The starting design was a 73-residue minibinder against a DSBA oxidoreductase from Streptomyces. Nothing here was measured experimentally: structures and binding effects alike are computational predictions.

Target sequence: MSDSSSAAPVVLDVWCELECPDCHLALSDVHALRARYGDRLEVRLRHFPLEKHKHAYAAAQAAEEAVVQGKGWPYIEAVLARTAELARSGEPLLIEVAAELGLDAEEFDTALIDGRHLLIVDADQAEGKAIGVTGTPTYVIGDERLDGGKSQEGLRERIEEIADRLLAGQG

Starting design: NEEYNYRVFKDIDKLLYIFYIYKNGGRYRESDAVAYEIAAILEDFAVYLDENKADAYSVRRAKRLLPFMRRSQ

Structure prediction before any mutation:
């Protein structure tokens, strides 16, 4: 008999960046997966700023500052809801969202300037490239990489199949 | 002009990456040297951005990063 509260969660890595409209579309699947699995599934956002998106790298650093300030996912979701605006405005939008969420605006602004989060973003991007990520969103769960770029049809169901198998294997 | 500013900031970000690698690794002589180099670039670049009426964020970033790099030596 296994105690589900003592087992390590299945990890779902979602490689994404905040200027990507397809990553915004992925949020509904992320929410559904979290609702279905609760604490048995850990969803981690992994930074993969695409070079074609000029503001994605700054947005990834902004997301890390929001994590430090305790509002990581609210910040990520708020910026993803405004990808067209991010593409037009850049860093001013990132600061505006931080202010709307009540983050420490001076510290947030400094974090966008001084590069304090560059290492975390670059480490994620390097790992993503090493495991074959070429676009966003890309899902990694267990040994499988699932590309969610042009179409996410059927992806949640496939992720559920893998998660169920991995959870059953824990006993 | 905006493309040039973007490329200069990308180069500065590469140097900041190196700065933090050294700083977080306890290699303070090396991180100080990188901070000095970044500051030298920024002294000229901030003036250039002002004179060329660059966007407000670019000007603010260059002017605020400069004293941070000077203090980080």
């Amino acid at each position: 008999m296994s105690d589900s509260s003592s087992a390590a969660p299945v990890v779902l890595d979602v490689w994404c960046e905040l200027e990507c409209p397809d990553c915004h579309l992925a949020l509904s699947d992320v929410h559904a997966l979290r609702a279905r699995y609760g604490d048995r599934l850990e969803v981690r956002l992994r930074h993969f700023p695409l070079e074609k998106h000029k503001h994605a790298y700054a947005a990834a650093q902004a997301a890390e500052e929001a994590v430090v300030q305790g509002k990581g996912w609210p910040y990520i979701e708020a910026v993803l809801a405004r990808t067209a605006e991010l593409a037009r405005s850049g860093e001013p939008l990132l600061i505006e969202v931080a202010a709307e969420l009540g983050l420490d605006a001076e510290e947030f602004d400094t974090a966008l300037i001084d590069g304090r989060h560059l290492l975390i973003v670059d480490a994620d991007q390097a790992e993503g490239k090493a495991i074959g990520v070429t676009g966003t969103p890309t899902y990694v769960i267990g040994d499988e990489r699932l590309d969610g770029g042009k179409s996410q049809e059927g992806l949640r169901e496939r992720i559920e199949e893998i998660a169920d198998r991995l959870l059953a294997g824990q006993g | 002009n905006e493309e040039y500013n973007y490329r200069v900031f990308k180069d500065i970000d590469k140097l900041l990456y190196i700065f933090y690698i050294y700083k977080n690794g306890g290699r303070y002589r090396e991180s100080d040297a990188v901070a000095y180099e970044i500051a030298a670039i920024l002294e000229d670049f901030a003036v250039y951005l002002d004179e060329n009426k660059a966007d407000a964020y670019s000007v603010r970033r260059a002017k605020r990063l400069l004293p941070f790099m000077r203090r980080s030596q």

The binder rested on the target through helices 1 and 3. From helix 1, Leu16, Tyr17 and Ile21 covered the target's Leu118, Leu119 and Asp122, while Tyr20 lay along the neighboring loop. From helix 3, Arg61, Arg64 and Leu65 gathered around the target's Ile113, and Arg60 and Arg64 formed salt bridges with its Asp109. The binder's Tyr57 and Phe68 flanked this group, against the target's Glu91 and Asp114 respectively.

## Round 1: R60M

The edit R60M replaced the helix 3 arginine that paired with the target's Asp109. The modeled complex suggested that this loosened binding relative to the starting design, and the edit was dropped. Met60 leaned against the target's Ile113, a nonpolar contact that apparently did not repay the lost salt bridge.

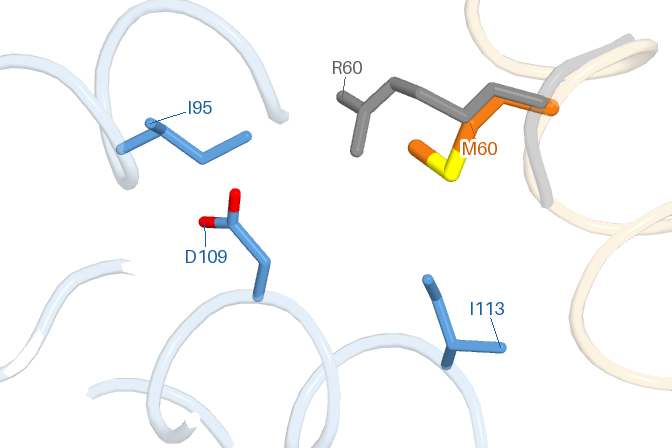
R60M near the target's Ile95, Asp109 and Ile113, with the old side chain in gray, the new one in orange and target residues in blue. These views use one predicted model apiece and draw its polar contacts as dashes; the text goes by what most predictions agree on, which may be fewer bonds.

## Round 2: Y17W

Y17W enlarged the helix 1 ring that lay against the target's Leu119 and Asp122. The variant's predicted binding was on par with that of the starting design, which stayed in place. Tryptophan touched the same residues, so its extra surface seemed to add little.

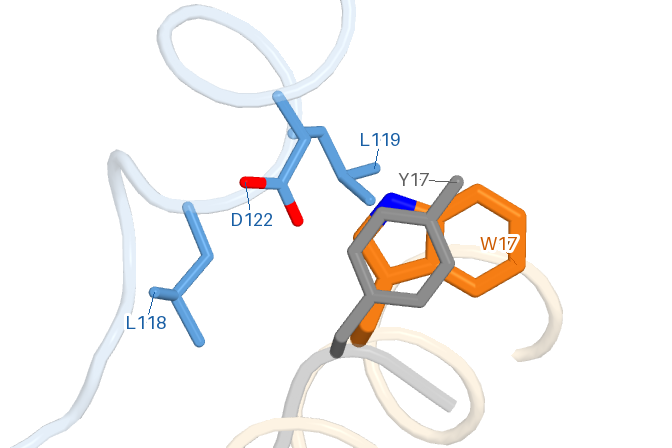
Y17W beside the target's Leu118, Leu119 and Asp122.

## Round 3: R60H

R60H exchanged the arginine bridging to the target's Asp109 for a shorter, mostly neutral histidine. With this edit, the binder was predicted to bind more strongly, and it became the best design so far. His60 both hydrogen-bonded to Asp109 and rested against it, while the binder's Tyr57 gained contact with the target's Pro92. A compact polar ring may have fitted here better than a long, flexible arginine.

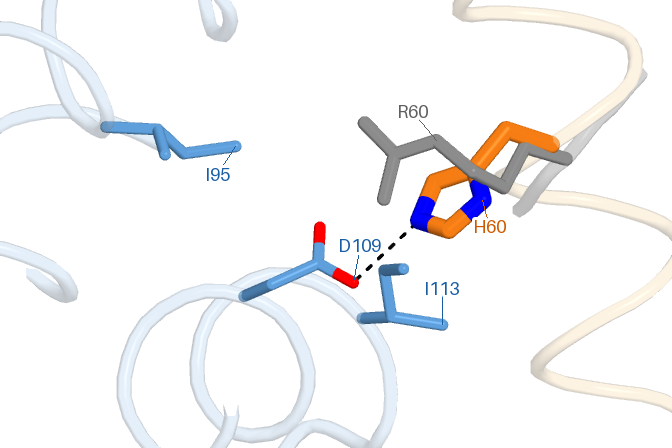
R60H with the target's Ile95, Asp109 and Ile113.

## Round 4: Y20K

Y20K removed the helix 1 tyrosine that hydrogen-bonded to the backbone of the target's Asp114 and lay across Asp114, Gly115, Arg116 and Leu119. Of the two, the best design so far and this variant, the former was by far the better predicted binder. The variant could not be placed reliably on the target and was set aside. Lysine probably could not replace the broad ring against the loop, and its charge may have been unwelcome near Arg116.

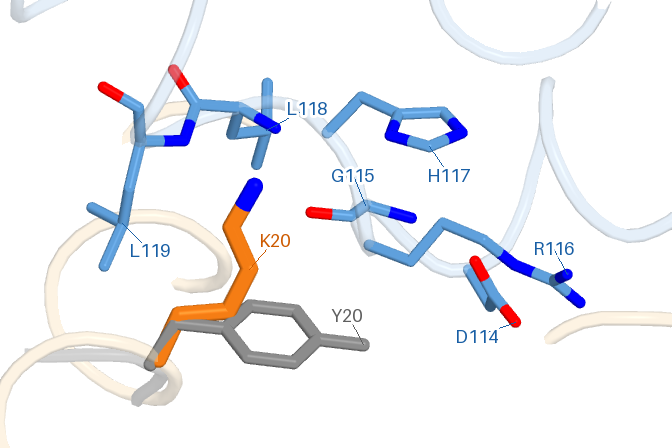
Y20K laid onto the earlier design's pose, with the target's Asp114 through Leu119.

## Round 5: Y17W

Y17W, now made alongside His60, again replaced the tyrosine touching the target's Leu119 and Asp122. The model suggested essentially no change in binding versus the best design so far, and Tyr17 was retained. Trp17 kept those contacts and added a hydrogen bond to Asp122. Such a bond competes with water at a protein surface, which may explain why it brought no clear gain.

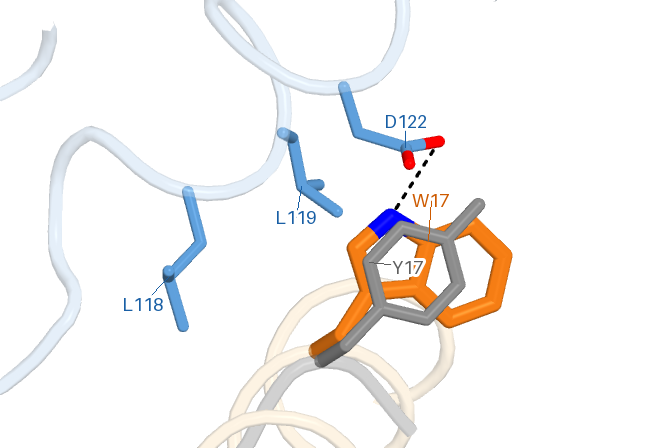
Y17W near the target's Leu118, Leu119 and Asp122.

## Round 6: Y6D

Y6D put an acid early in helix 1, where tyrosine had rested against the target's Lys54. Computed binding was about level with that of the best design so far, and the edit was not kept. Asp6 formed a salt bridge with Lys54, but the binder's Leu16 lost contact with the target's Leu118. The gain and the loss may have cancelled out.

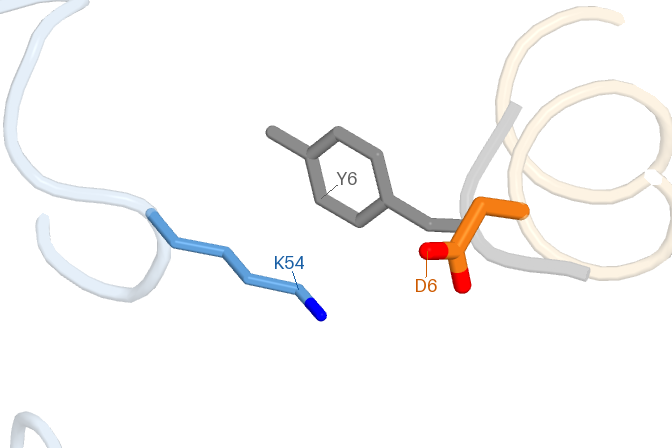
Y6D and the target's Lys54.

## Round 7: Y6H

Y6H swapped the same tyrosine, next to the target's Lys54, for a smaller ring. So edited, the binder was expected to bind less strongly than the best design so far, and Tyr6 stayed. His6 only grazed Lys54. It seemed to offer the lysine neither the broad surface of tyrosine nor the opposite charge of aspartate.

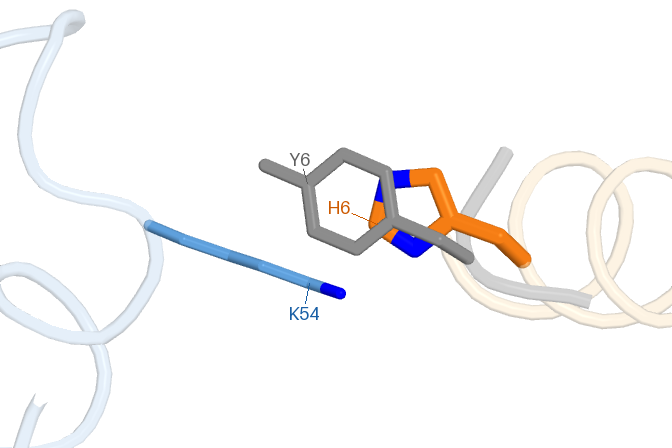
Y6H and the target's Lys54.

## Round 8: R64Y

R64Y replaced a helix 3 arginine that made a salt bridge with the target's Asp109, hydrogen-bonded to Thr110 and touched Ile113. Between this variant and the best design so far, the prediction favored the existing design by a wide margin. No dependable arrangement of the complex emerged, and the edit was discarded. A rigid, neutral ring presumably could not stand in for a flexible chain delivering positive charge to an acidic surface.

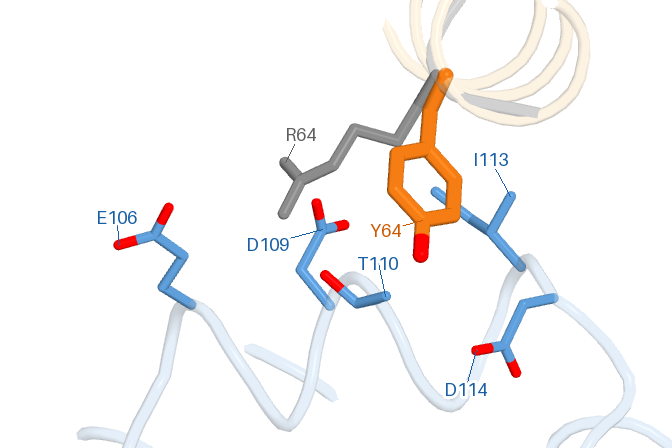
R64Y laid onto the earlier design's pose, with the target's Glu106, Asp109, Thr110, Ile113 and Asp114.

## Round 9: L65K

L65K introduced a charge where a helix 3 leucine met the target's Ile113. Modeling suggested that this greatly loosened binding compared with the best design so far, so Leu65 remained. The variant's position on the target was too uncertain to read contacts from. The likely cost was trading a hydrophobic pairing for a side chain whose tip needs water or a polar partner.

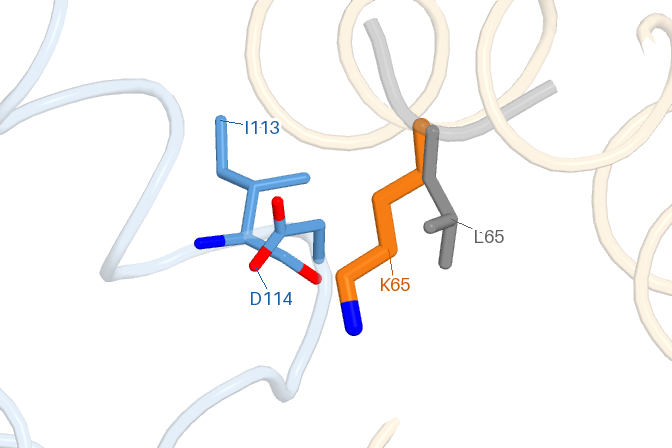
L65K laid onto the earlier design's pose, beside the target's Ile113 and Asp114.

## Round 10: F68N

F68N substituted a small amide for the helix 3 ring lying against the target's Asp114. The variant's predicted binding was far weaker than that of the best design so far, and it was not carried forward. The model gave no trustworthy placement for it. Asparagine may simply have been too small and polar to cover the surface that phenylalanine had covered.

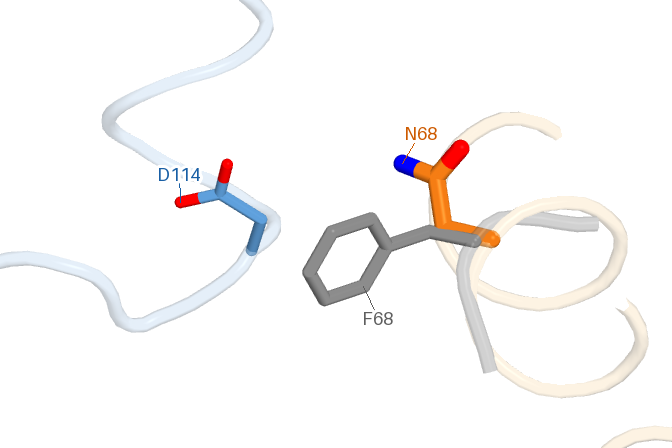
F68N laid onto the earlier design's pose, beside the target's Asp114.

## Round 11: F68Y

F68Y added a hydroxyl to that same ring beside the target's Asp114. With this edit, the binder was predicted to hold the target less strongly than the best design so far, and Phe68 was retained. Tyr68 still lay against Asp114, so the contacts did not explain the difference. One possibility was that the hydroxyl lost some access to water without gaining a partner.

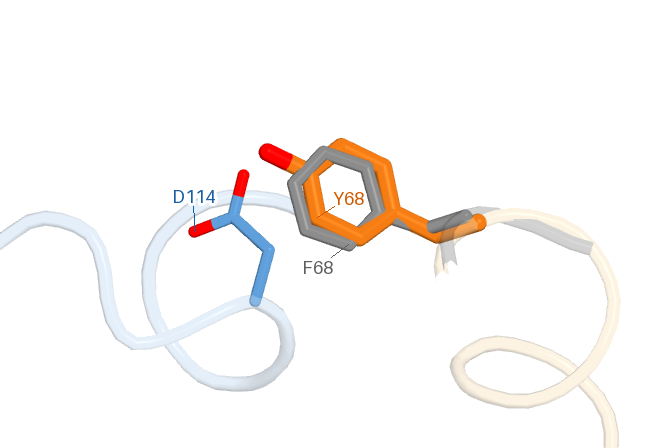
F68Y and the target's Asp114.

## Round 12: R61H

R61H shortened a helix 3 arginine that, in the best design so far, formed a salt bridge with the target's Glu91 and touched Ile113. Of the two designs, the one with arginine was much the better predicted binder and was kept. The variant could not be positioned with confidence. Histidine probably lacked the length and charge to serve both Ile113 and Glu91, even though the same exchange had been favorable at binder position 60.

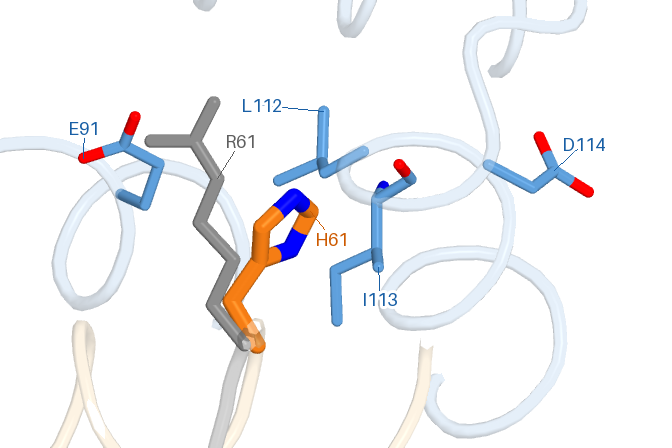
R61H laid onto the earlier design's pose, with the target's Glu91, Leu112, Ile113 and Asp114.

## Round 13: Y17R

Y17R placed a positive side chain where the helix 1 tyrosine touched the target's Leu119 and Asp122. The modeled complex suggested tighter binding, and the variant, carrying R60H and Y17R, became the best design so far. Arg17 kept the old contacts, reached the target's Leu118, formed a salt bridge with Asp122 and hydrogen-bonded to the target's Tyr57. The binder's Leu65 also gained contact with the target's Asp114. Arginine likely suited this mixed patch because its stem could lie along the leucines while its tip supplied a charge that tyrosine and tryptophan lacked.

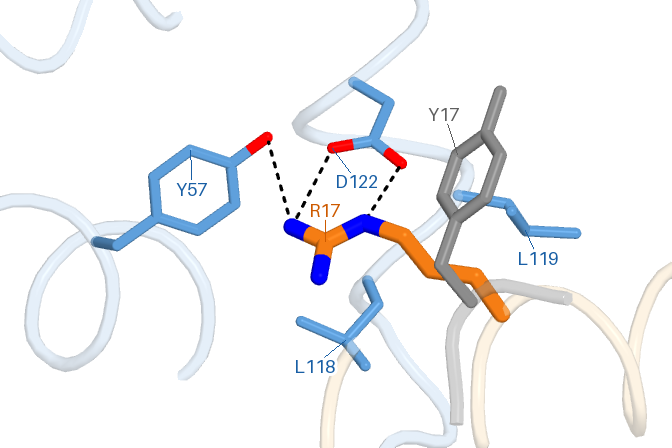
Y17R among the target's Tyr57, Leu118, Leu119 and Asp122.

## Round 14: R64K

R64K exchanged one positive residue for another. By then the binder's Arg64 made salt bridges with the target's Glu106 and Asp109, hydrogen-bonded to Thr110 and the Glu106 backbone, and rested against Asp109 and Ile113. The variant's computed binding was stronger than that of the best design so far, and the edit was carried forward.

Lys64 preserved the salt bridges, the packing and the bond to Thr110, and now also nestled against Thr110. The backbone hydrogen bond disappeared, as did the contact between the binder's Leu65 and the target's Asp114. These contacts only partly explained the gain, but lysine's slimmer tip may have fitted the target helix more closely while keeping the charge that tyrosine had removed.

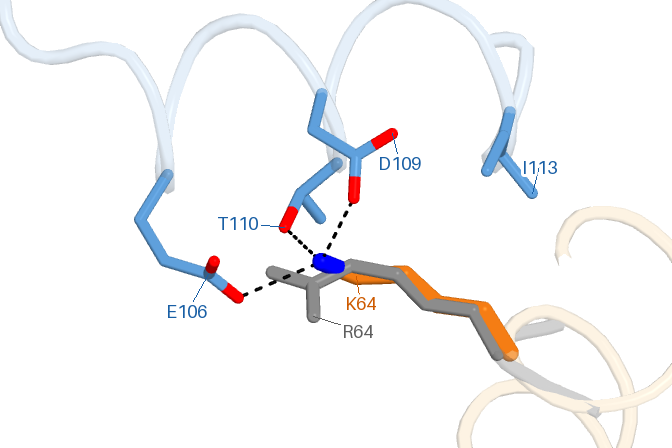
R64K with the target's Glu106, Asp109, Thr110 and Ile113.

## Round 15: L65F

L65F enlarged the hydrophobic side chain facing the target's Ile113. Edited this way, the binder was expected to bind far less strongly than the best design so far, and leucine stayed. Phe65 touched the target's Ile113 and Asp114, and the binder's Tyr57 gained a hydrogen bond to the target's Glu91. However, His60 no longer rested against the target's Asp109, and Lys64 lost its hydrogen bond to the target's Thr110. The bulkier ring may have shifted helix 3, gaining contacts at the expense of more valuable ones.

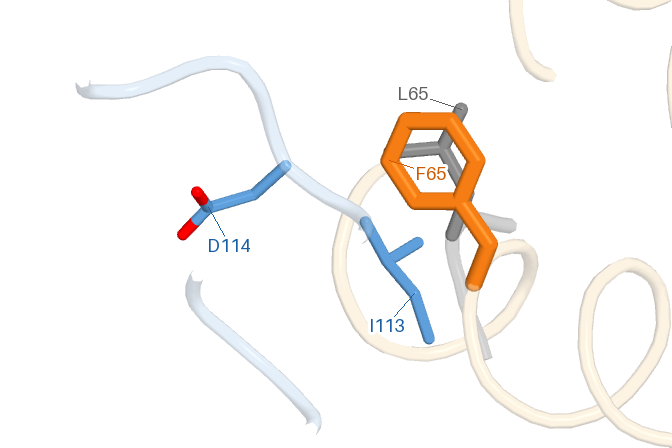
L65F beside the target's Ile113 and Asp114.

## Round 16: H60N

H60N put an amide in place of the histidine that hydrogen-bonded to the target's Asp109 and lay against it. Of this variant and the best design so far, the latter was the far better predicted binder, so His60 remained. Asn60 only brushed the target's Asp109 and Ile113. The binder's Arg61 gained a hydrogen bond to the Ile113 backbone, but Lys64 lost its close fit against Asp109 and Thr110, along with its hydrogen bond to the latter. Asparagine seemed too short to engage Asp109, a partner that methionine had also failed to hold.

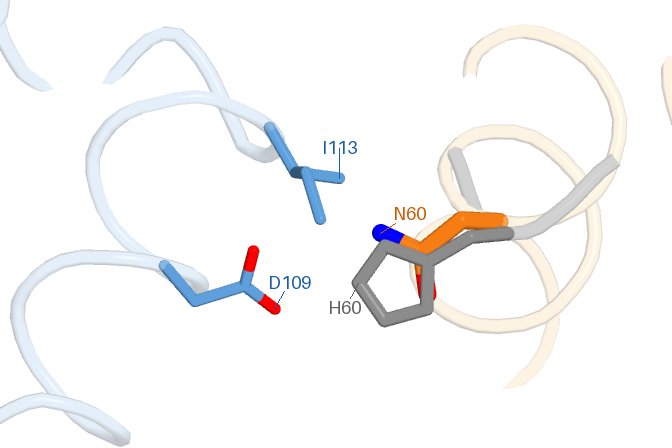
H60N near the target's Asp109 and Ile113.

## The final design and what the target favors

The best design overall was the round 14 variant, carrying Y17R, R60H and R64K. It was predicted to bind far better than the start, and its interface was modeled with confidence.

Final design: NEEYNYRVFKDIDKLLRIFYIYKNGGRYRESDAVAYEIAAILEDFAVYLDENKADAYSVHRAKKLLPFMRRSQ

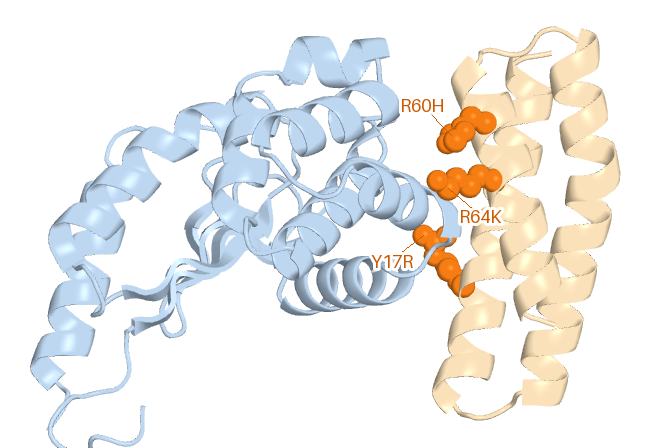
The whole final complex, with the target in pale blue, the binder in pale orange and the side chains changed by Y17R, R60H and R64K as orange spheres.

The predictions favored a binder that covered the target's Ile113, Leu118 and Leu119 while pairing with the acids around them. On helix 1, that meant arginine at position 17, spanning the leucines and Asp122, and tyrosine at 20, lying along the loop and bonding to the Asp114 backbone. The binder's Leu16 and Ile21 added nonpolar contact but were never varied. At position 6, tyrosine and aspartate served about equally opposite the target's Lys54, and histidine less well.

On helix 3, the predictions favored a compact, hydrogen-bonding histidine at 60 against the target's Asp109, a long arginine at 61 beside Ile113, and lysine at 64 reaching Glu106, Asp109 and Thr110. Position 65 did best with a nonpolar side chain of leucine's size, and 68 with a plain phenylalanine ring.

The edits to avoid, judged by predicted binding, were those that removed the ring at 20 or 68, gave up the long positive side chain at 61 or 64, brought charge or bulk to 65, or left position 60 unable to engage the target's Asp109.